User: What is the target here, and where does the binder sit?

Advisor: The target is acylphosphatase, a small enzyme that hydrolyses acyl phosphates. The binder, a nanobody, is modelled against a mostly helical surface with some strand residues. Nothing here is measured: every structure and outcome comes from a computed prediction.

User: These are the sequences, and every substitution I ask about is in the binder.

Target: MKAKYKITVKGSVQGVGYRYFCYRKAKEYSVKGYAKNNFNGNVDLVVEGEKGLLSDFINDLKIGPANAYVNSVSVEELEFNNEFLDFTIS

Starting nanobody: EVQLVESGGGLVQPGGSLRLSCAASGFTFSDYWMSWVRQAPGKGLEWIGRIRASGNTKYNPSLKSLVTISRDNSKNTLYLQMNSLRAEDTATYYCARNKFLSDEIDYWGQGTTVTVSS

This is the structural model for those sequences.
């Protein structure tokens, strides 16, 4: 089943390769959307894909790359609208 | 209605192998992580492992060399392969569904009994 989520990652997650980690994981699980740094230090994502593979993606985001400290990952379900063609970082 | 129906249990000799199946219905199987749990007679529940939608697995370290969990999403079926079975592996084996993004279980099967005896 297709799903869409808004994800907020809190912790020491900027300047440590976190968004590139998200990009690699998105390619692994065929996830589309984006990851971006927020002024408040969070990484924000909006993602679409198969619900089961999105759950696998989100679980890996809780770990992150070696130099990151992930304090929390918050997930909000959105209505799927097939908005994205690829996964981008900004 | 969520249903999980285990099969393939029975009597097996020590050192033998057995494959359990779990037929799932009433939900989109490919959306969920799935787990196996067992209960030996007179004992508490022992978590065996879980499998992600992608097929990635995590196992109880004490059972890792004994078991392999797999799934076929096209058949809505979860599998447990057990090898080199011992008398202490005698138990009721339960198929279980995980809550979204969780090792917490929200639905259980009725179980299938495996007896390892010479």
């Amino acid at each position: 089943m297709k799903a869409k989520y808004k994800i907020t990652v809190k912790g020491s997650v900027q300047g440590v390769g976190y968004r590139y980690f998200c990009y690699r994981k998105a390619k692994e699980y065929s996830v589309k959307g984006y990851a971006k740094n927020n002024f408040n230090g969070n990484v924000d994502l909006v993602v679409e894909g198969e619900k089961g593979l999105l759950s696998d993606f989100i679980n890996d985001l809780k770990i992150g790359p070696a130099n990151a400290y992930v304090n929390s990952v918050s997930v909000e379900e959105l209505e799927f609208n097939n908005e994205f063609l690829d996964f981008t970082i900004s | 209605e969520v249903q999980l129906v285990e099969s393939g249990g029975g009597l097996v000799q020590p050192g033998g192998s057995l494959r359990l199946s779990c037929a799932a219905s009433g939900f989109t199987f490919s959306d969920y992580w799935m787990s196996w749990v067992r209960q030996a007679p007179g004992k508490g529940l022992e978590w065996i492992g879980r499998i992600r939608a992608s097929g990635n697995t995590k196992y109880n370290p004490s059972l890792k060399s004994l078991v392999t969990i797999s799934r076929d999403n096209s058949k809505n079926t979860l599998y447990l392969q057990m090898n080199s079975l011992r008398a202490e592996d005698t138990a009721t084996y339960y198929c279980a569904r995980n809550k979204f993004l969780s090792d917490e279980i929200d639905y259980w099967g009725q179980g299938t009994t495996v007896t390892v005896s010479s």

How do they meet?

Advisor: With each chain numbered sequentially, binder Asp31 and Trp33 in CDR1 meet target Met1, Lys51, Ser55, Asp56 and Asn59. In CDR2, Arg52, Ala53 and Ser54 face target Tyr29, Gly52, Asp56, Asn59 and Asp60. In CDR3, Phe100 and Leu101 lie against target Tyr5, Lys51, Ser55 and Ile58. Each trial is compared with the parent, the best design so far.

User: Consider aspartate 31 to glycine. Does it raise, lower or preserve binding?

Advisor: It lowers predicted binding sharply. Asp31 hydrogen-bonds to the backbone of target Met1 and rests against target Lys51. Glycine has no side chain for either job, and the variant cannot be placed reliably on the target.

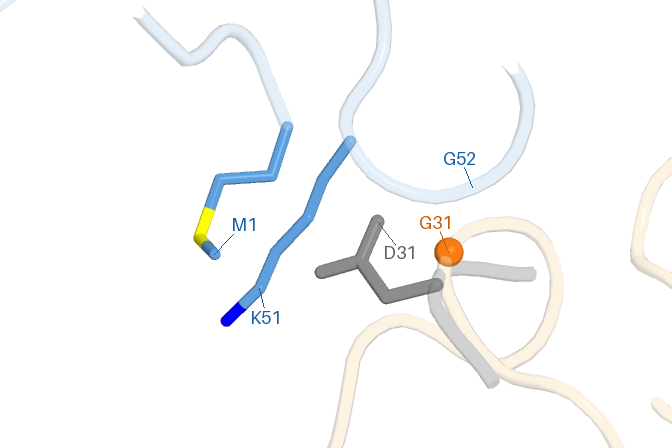
Aspartate 31 (gray) to glycine (orange), with target Met1, Lys51 and Gly52 in blue. The close-ups each come from a single predicted structure, whose polar contacts are dashed; the description keeps to bonds found in a majority of the models.

User: Might the alanine 53 to serine variant be expected to bind more poorly?

Advisor: Yes, poorer binding is expected. Both residues sit against target Gly52, but with serine, binder Trp33 loses its hydrogen bond to target Ser55. The added hydroxyl may disturb a close fit.

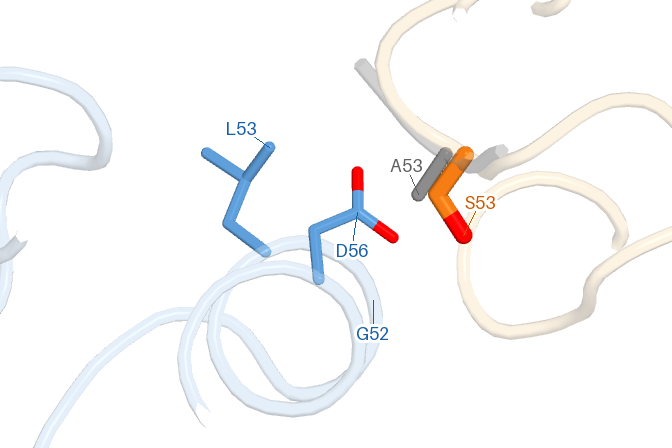
Alanine 53 to serine, beside target Gly52, Leu53 and Asp56.

User: Can I order arginine 52 to isoleucine without worrying about losing binding?

Advisor: Yes, predicted binding holds steady, though the parent is kept. Isoleucine still touches target Asp56 but gives up arginine's hydrogen bond to target Tyr29, contact with Asn59 and salt bridge with Asp60. Those interactions apparently bring little net benefit from this position.

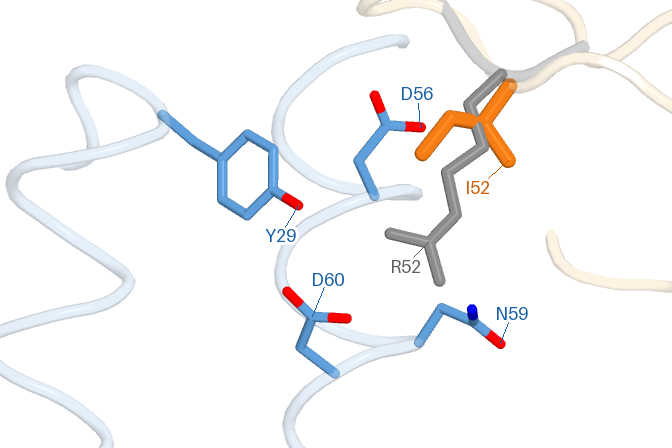
Arginine 52 to isoleucine, with target Tyr29, Asp56, Asn59 and Asp60.

User: Would one anticipate leucine 101 to tyrosine binding less well than the parent?

Advisor: Yes, much weaker binding is predicted. Tyrosine keeps leucine's contacts with target Ser55 and Ile58, reaches Val75, and adds backbone hydrogen bonds to target Ser55 and Lys62. However, binder Trp33 loses its bond to Ser55, and binder Arg52 leaves target Asn59. The larger ring may shift the rest of the interface.

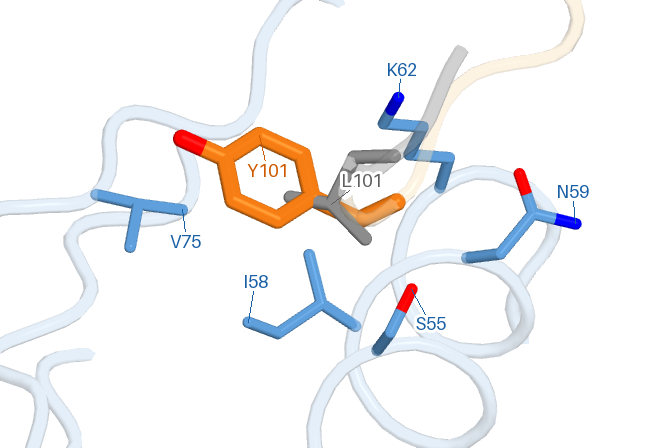
Leucine 101 to tyrosine, near target Ser55, Ile58, Lys62 and Val75.

User: True or false: alanine 53 to asparagine would boost affinity.

Advisor: False; predicted affinity falls steeply, and no dependable binding arrangement emerges. Alanine's methyl group lies against target Gly52, where there is probably too little room for an amide.

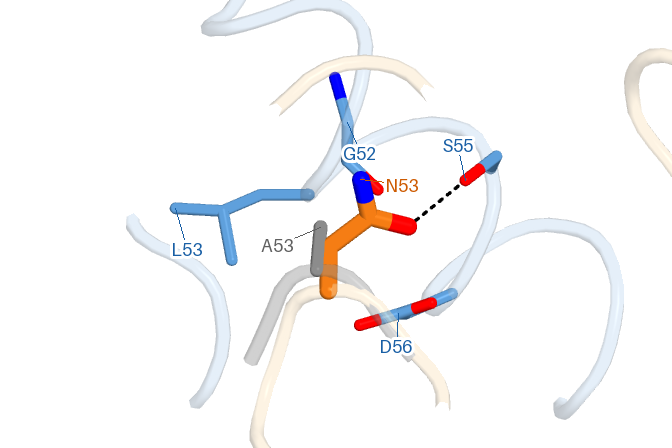
Alanine 53 to asparagine, with target Gly52, Leu53, Ser55 and Asp56.

User: After aspartate 31 to tyrosine, how well does this binder bind?

Advisor: Far less well, according to the prediction. The aromatic ring seems unable to replace the short carboxylate at the backbone of target Met1, though the modelled complex is too uncertain to show new contacts.

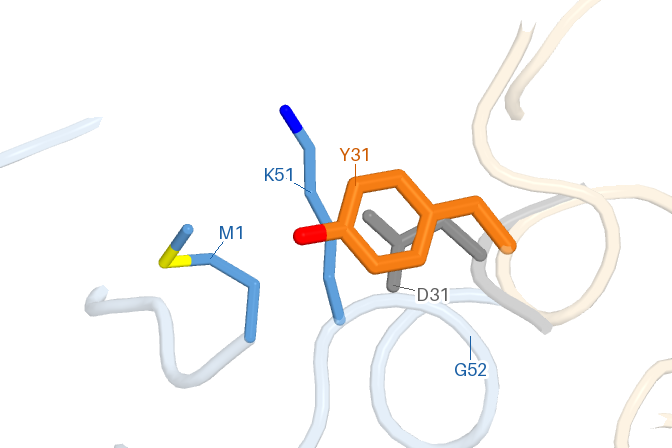
Aspartate 31 to tyrosine, beside target Met1, Lys51 and Gly52.

User: Consider serine 30 to leucine. Does binding rise, fall or hold?

Advisor: It is predicted to fall. Either residue at this CDR1 position only grazes target Gly52. With leucine, binder Trp33 loses its bond to target Ser55 and binder Arg52 its contact with target Asn59, suggesting an indirect effect through loop shape.

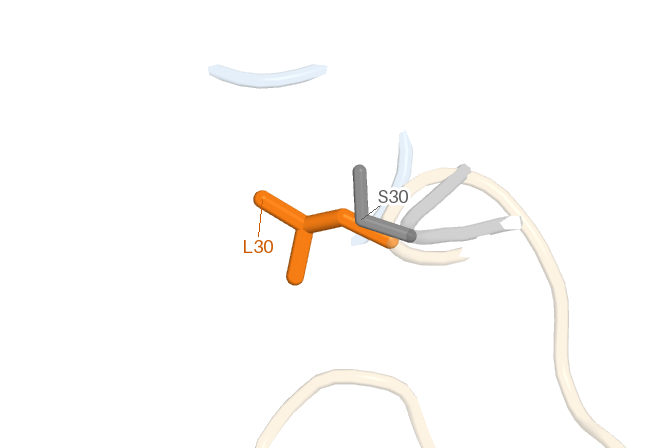
Serine 30 to leucine, with no target residue near enough to draw.

User: Might aspartate 31 to glutamate be expected to weaken binding?

Advisor: Yes, much poorer binding is expected. Glutamate keeps the charge and touches target Met1 and Lys51, but the hydrogen bond to the Met1 backbone disappears. The same Trp33 and Arg52 contacts go as in the previous trial. Side-chain length evidently matters here, beyond charge alone.

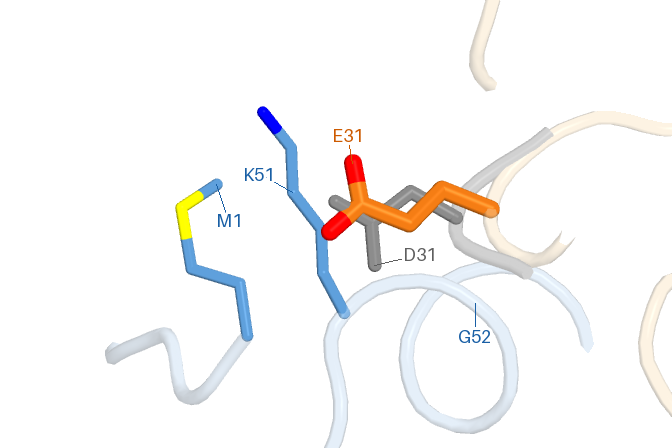
Aspartate 31 to glutamate, with target Met1, Lys51 and Gly52.

User: Can I order leucine 101 to isoleucine without risking binding?

Advisor: No, binding is predicted to drop. Both isomers rest against target Ser55 and Ile58, so the contacts do not explain the difference. Isoleucine branches nearer the backbone, which might suit this loop less well.

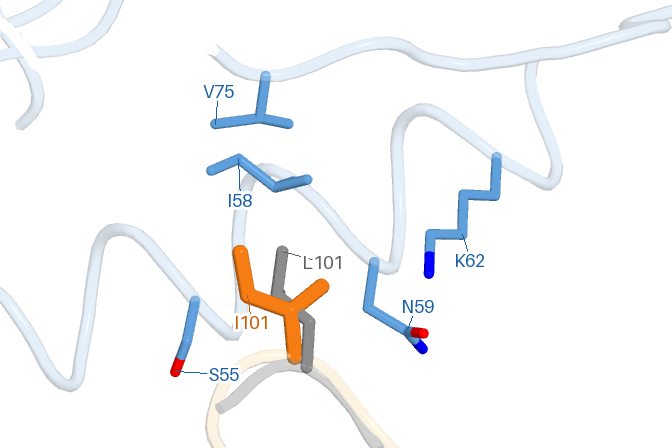
Leucine 101 to isoleucine, near target Ser55, Ile58 and Val75.

User: Would the serine 54 to alanine variant be predicted to bind less well than the parent?

Advisor: No, better binding is predicted, and this becomes the parent. Alanine gives up the hydroxyl's hydrogen bond to target Asp56 but keeps the backbone bond to it and the contact with target Tyr29. Binder Arg52 gains a salt bridge with Asp56, perhaps because the hydroxyl no longer competes. That may outweigh Arg52 leaving target Asn59 and binder Asp31 approaching the like charge of target Glu50.

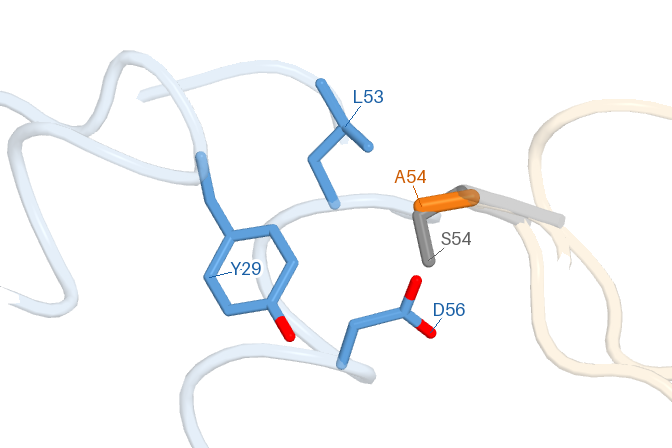
Serine 54 to alanine, with target Tyr29, Leu53 and Asp56.

User: True or false: alanine 54 to asparagine would raise affinity.

Advisor: False; computed affinity goes down a long way. The backbone bond to target Asp56 survives, but the contact with target Tyr29 is lost, as is binder Arg52's salt bridge with Asp56. A larger polar group probably fits this spot poorly.

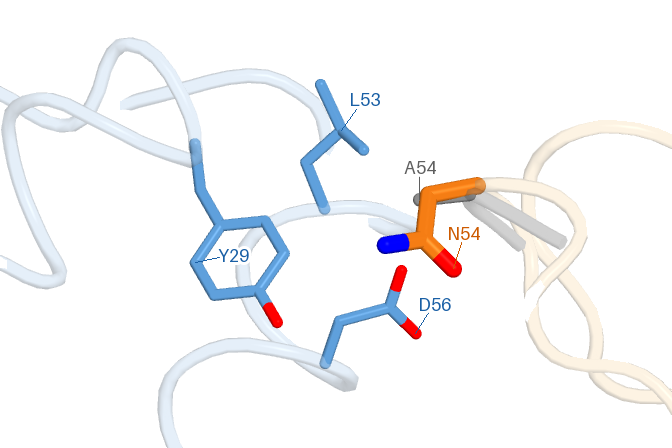
Alanine 54 to asparagine, beside target Tyr29, Leu53 and Asp56.

User: After arginine 52 to tyrosine, how well does it bind?

Advisor: Better than before, by prediction, so Tyr52 joins Ala54 in the parent. Arginine hydrogen-bonds to target Tyr29 and pairs with target Asp56 and Asp60, whereas tyrosine only brushes Asp56 and Asn59. The contacts do not account for the gain, although burying a charge has a cost that salt bridges do not always repay.

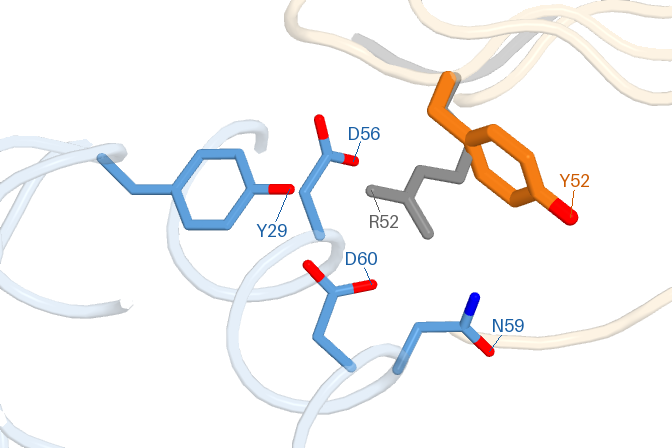
Arginine 52 to tyrosine, with target Tyr29, Asp56, Asn59 and Asp60.

User: Consider alanine 53 to glutamate. Does it raise, lower or preserve binding?

Advisor: It greatly lowers predicted binding. Alanine touches target Gly52 and bonds through its backbone to target Asp56, while the variant has no trustworthy placement. Glutamate plausibly crowds the site and brings a negative charge near Asp56.

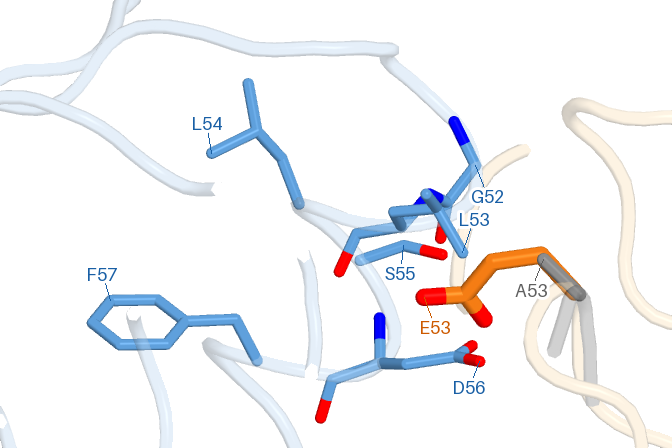
Alanine 53 to glutamate, overlaid on the parent's pose, with target Gly52, Leu53, Ser55 and Asp56.

User: Might the asparagine 56 to arginine variant bind more poorly?

Advisor: No, it is expected to bind better, and the substitution is carried forward. Binder Asn56, in CDR2, hardly reaches target Tyr29. The longer, positive arginine hydrogen-bonds to Tyr29 and forms a salt bridge with target Asp60. It probably helps by taking up partners that binder Arg52 holds in earlier designs.

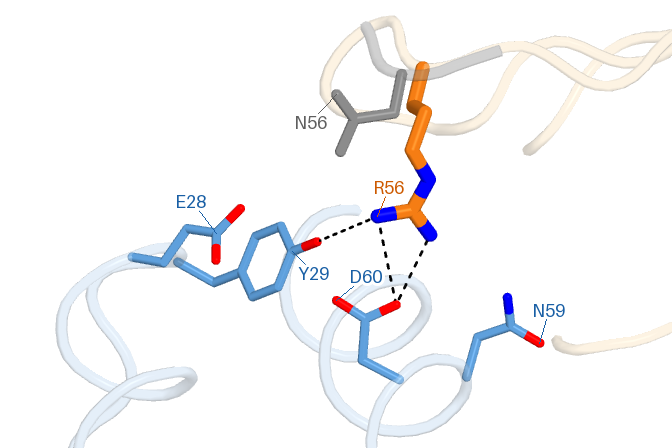
Asparagine 56 to arginine, near target Glu28, Tyr29, Asn59 and Asp60.

User: Can I order tyrosine 52 to arginine on this parent without losing binding?

Advisor: No, modelled binding drops. Arginine replaces tyrosine's light touch with a hydrogen bond to target Tyr29 and salt bridges to target Asp56 and Asp60. It may compete with binder Arg56, but tyrosine is also favored without Arg56, so competition is at most part of the reason.

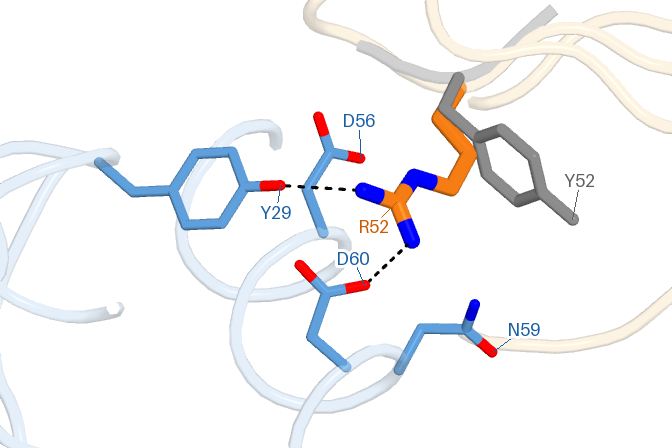
Tyrosine 52 to arginine, with target Tyr29, Asp56, Asn59 and Asp60.

User: Would one anticipate lysine 58 to serine binding less well than the parent?

Advisor: No, comparable binding is expected. Neither residue at this CDR2 position makes a lasting contact with the target, which likely explains the tolerance. The parent keeps lysine.

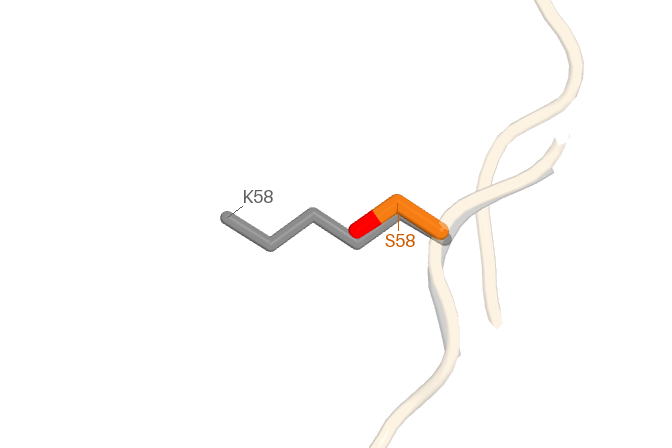
Lysine 58 to serine, with no target residue close enough to show.

User: True or false: tryptophan 33 to threonine would boost affinity.

Advisor: False; predicted affinity plunges. Tryptophan hydrogen-bonds to target Ser55 and Asp56 and lies against Ser55 and Asn59. Threonine holds no consistent contact, presumably because it is too short to reach the helix.

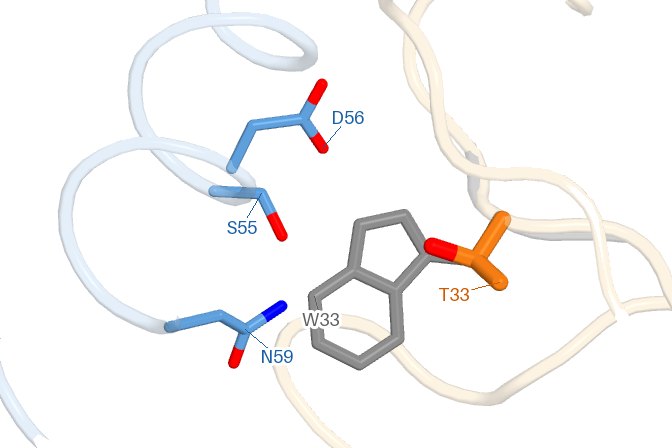
Tryptophan 33 to threonine, beside target Ser55, Asp56 and Asn59.

User: After tyrosine 52 to lysine, how well does it bind?

Advisor: Less well, the prediction suggests. Where tyrosine skims the surface, lysine leans on target Asp56 and pairs with target Asp60, and binder Leu101 gains contact with target Asn59. As with arginine, a positive charge here seems worth less than the ring.

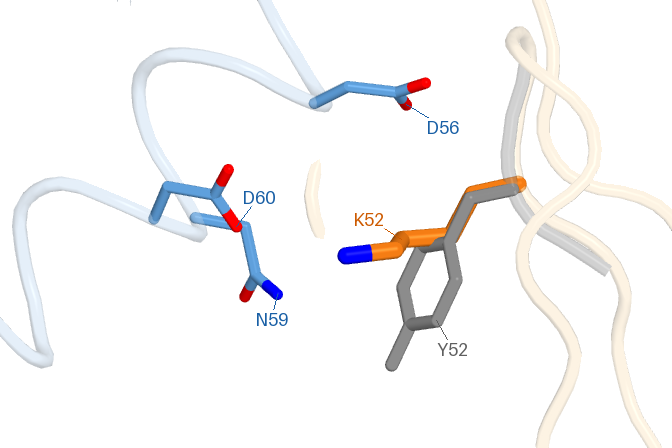
Tyrosine 52 to lysine, with target Asp56, Asn59 and Asp60.

User: Consider alanine 54 to glycine. Does binding rise, fall or hold?

Advisor: It is predicted to hold, and alanine stays. Glycine keeps the backbone bond to target Asp56 while losing contact with target Tyr29. That contact therefore seems dispensable, and asparagine's poor result more likely reflects its size or polarity.

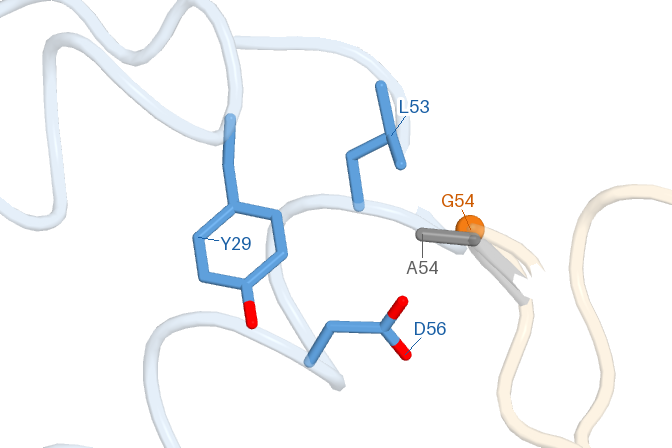
Alanine 54 to glycine, near target Tyr29, Leu53 and Asp56.

User: Which design comes out best overall?

Advisor: The one combining serine 54 to alanine, arginine 52 to tyrosine and asparagine 56 to arginine. It is predicted to bind far better than the start, with a confidently modelled interface.

Final nanobody: EVQLVESGGGLVQPGGSLRLSCAASGFTFSDYWMSWVRQAPGKGLEWIGRIYAAGRTKYNPSLKSLVTISRDNSKNTLYLQMNSLRAEDTATYYCARNKFLSDEIDYWGQGTTVTVSS

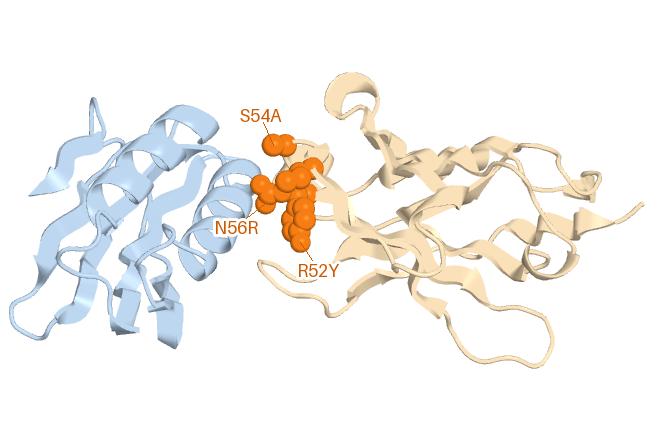
The whole final complex, with the target pale blue, the binder pale orange and the changed side chains as orange spheres.

User: What does this target want from a binder?

Advisor: The predictions favor keeping binder Asp31 at the backbone of target Met1, Trp33 across target Ser55, Asp56 and Asn59, and Leu101 against target Ser55 and Ile58. Even close relatives fare worse at 31 and 101. Binder Phe100 meets target Tyr5, Lys51 and Ser55, though no trial tests it.

In CDR2, they favor alanine at 53, alanine or glycine at 54, tyrosine at 52, and arginine at 56 to reach target Tyr29 and Asp60. Binder position 58 tolerates serine. They disfavor larger or polar side chains at 53 and 54, leucine at 30, and a positive charge in place of Tyr52, even when it adds salt bridges.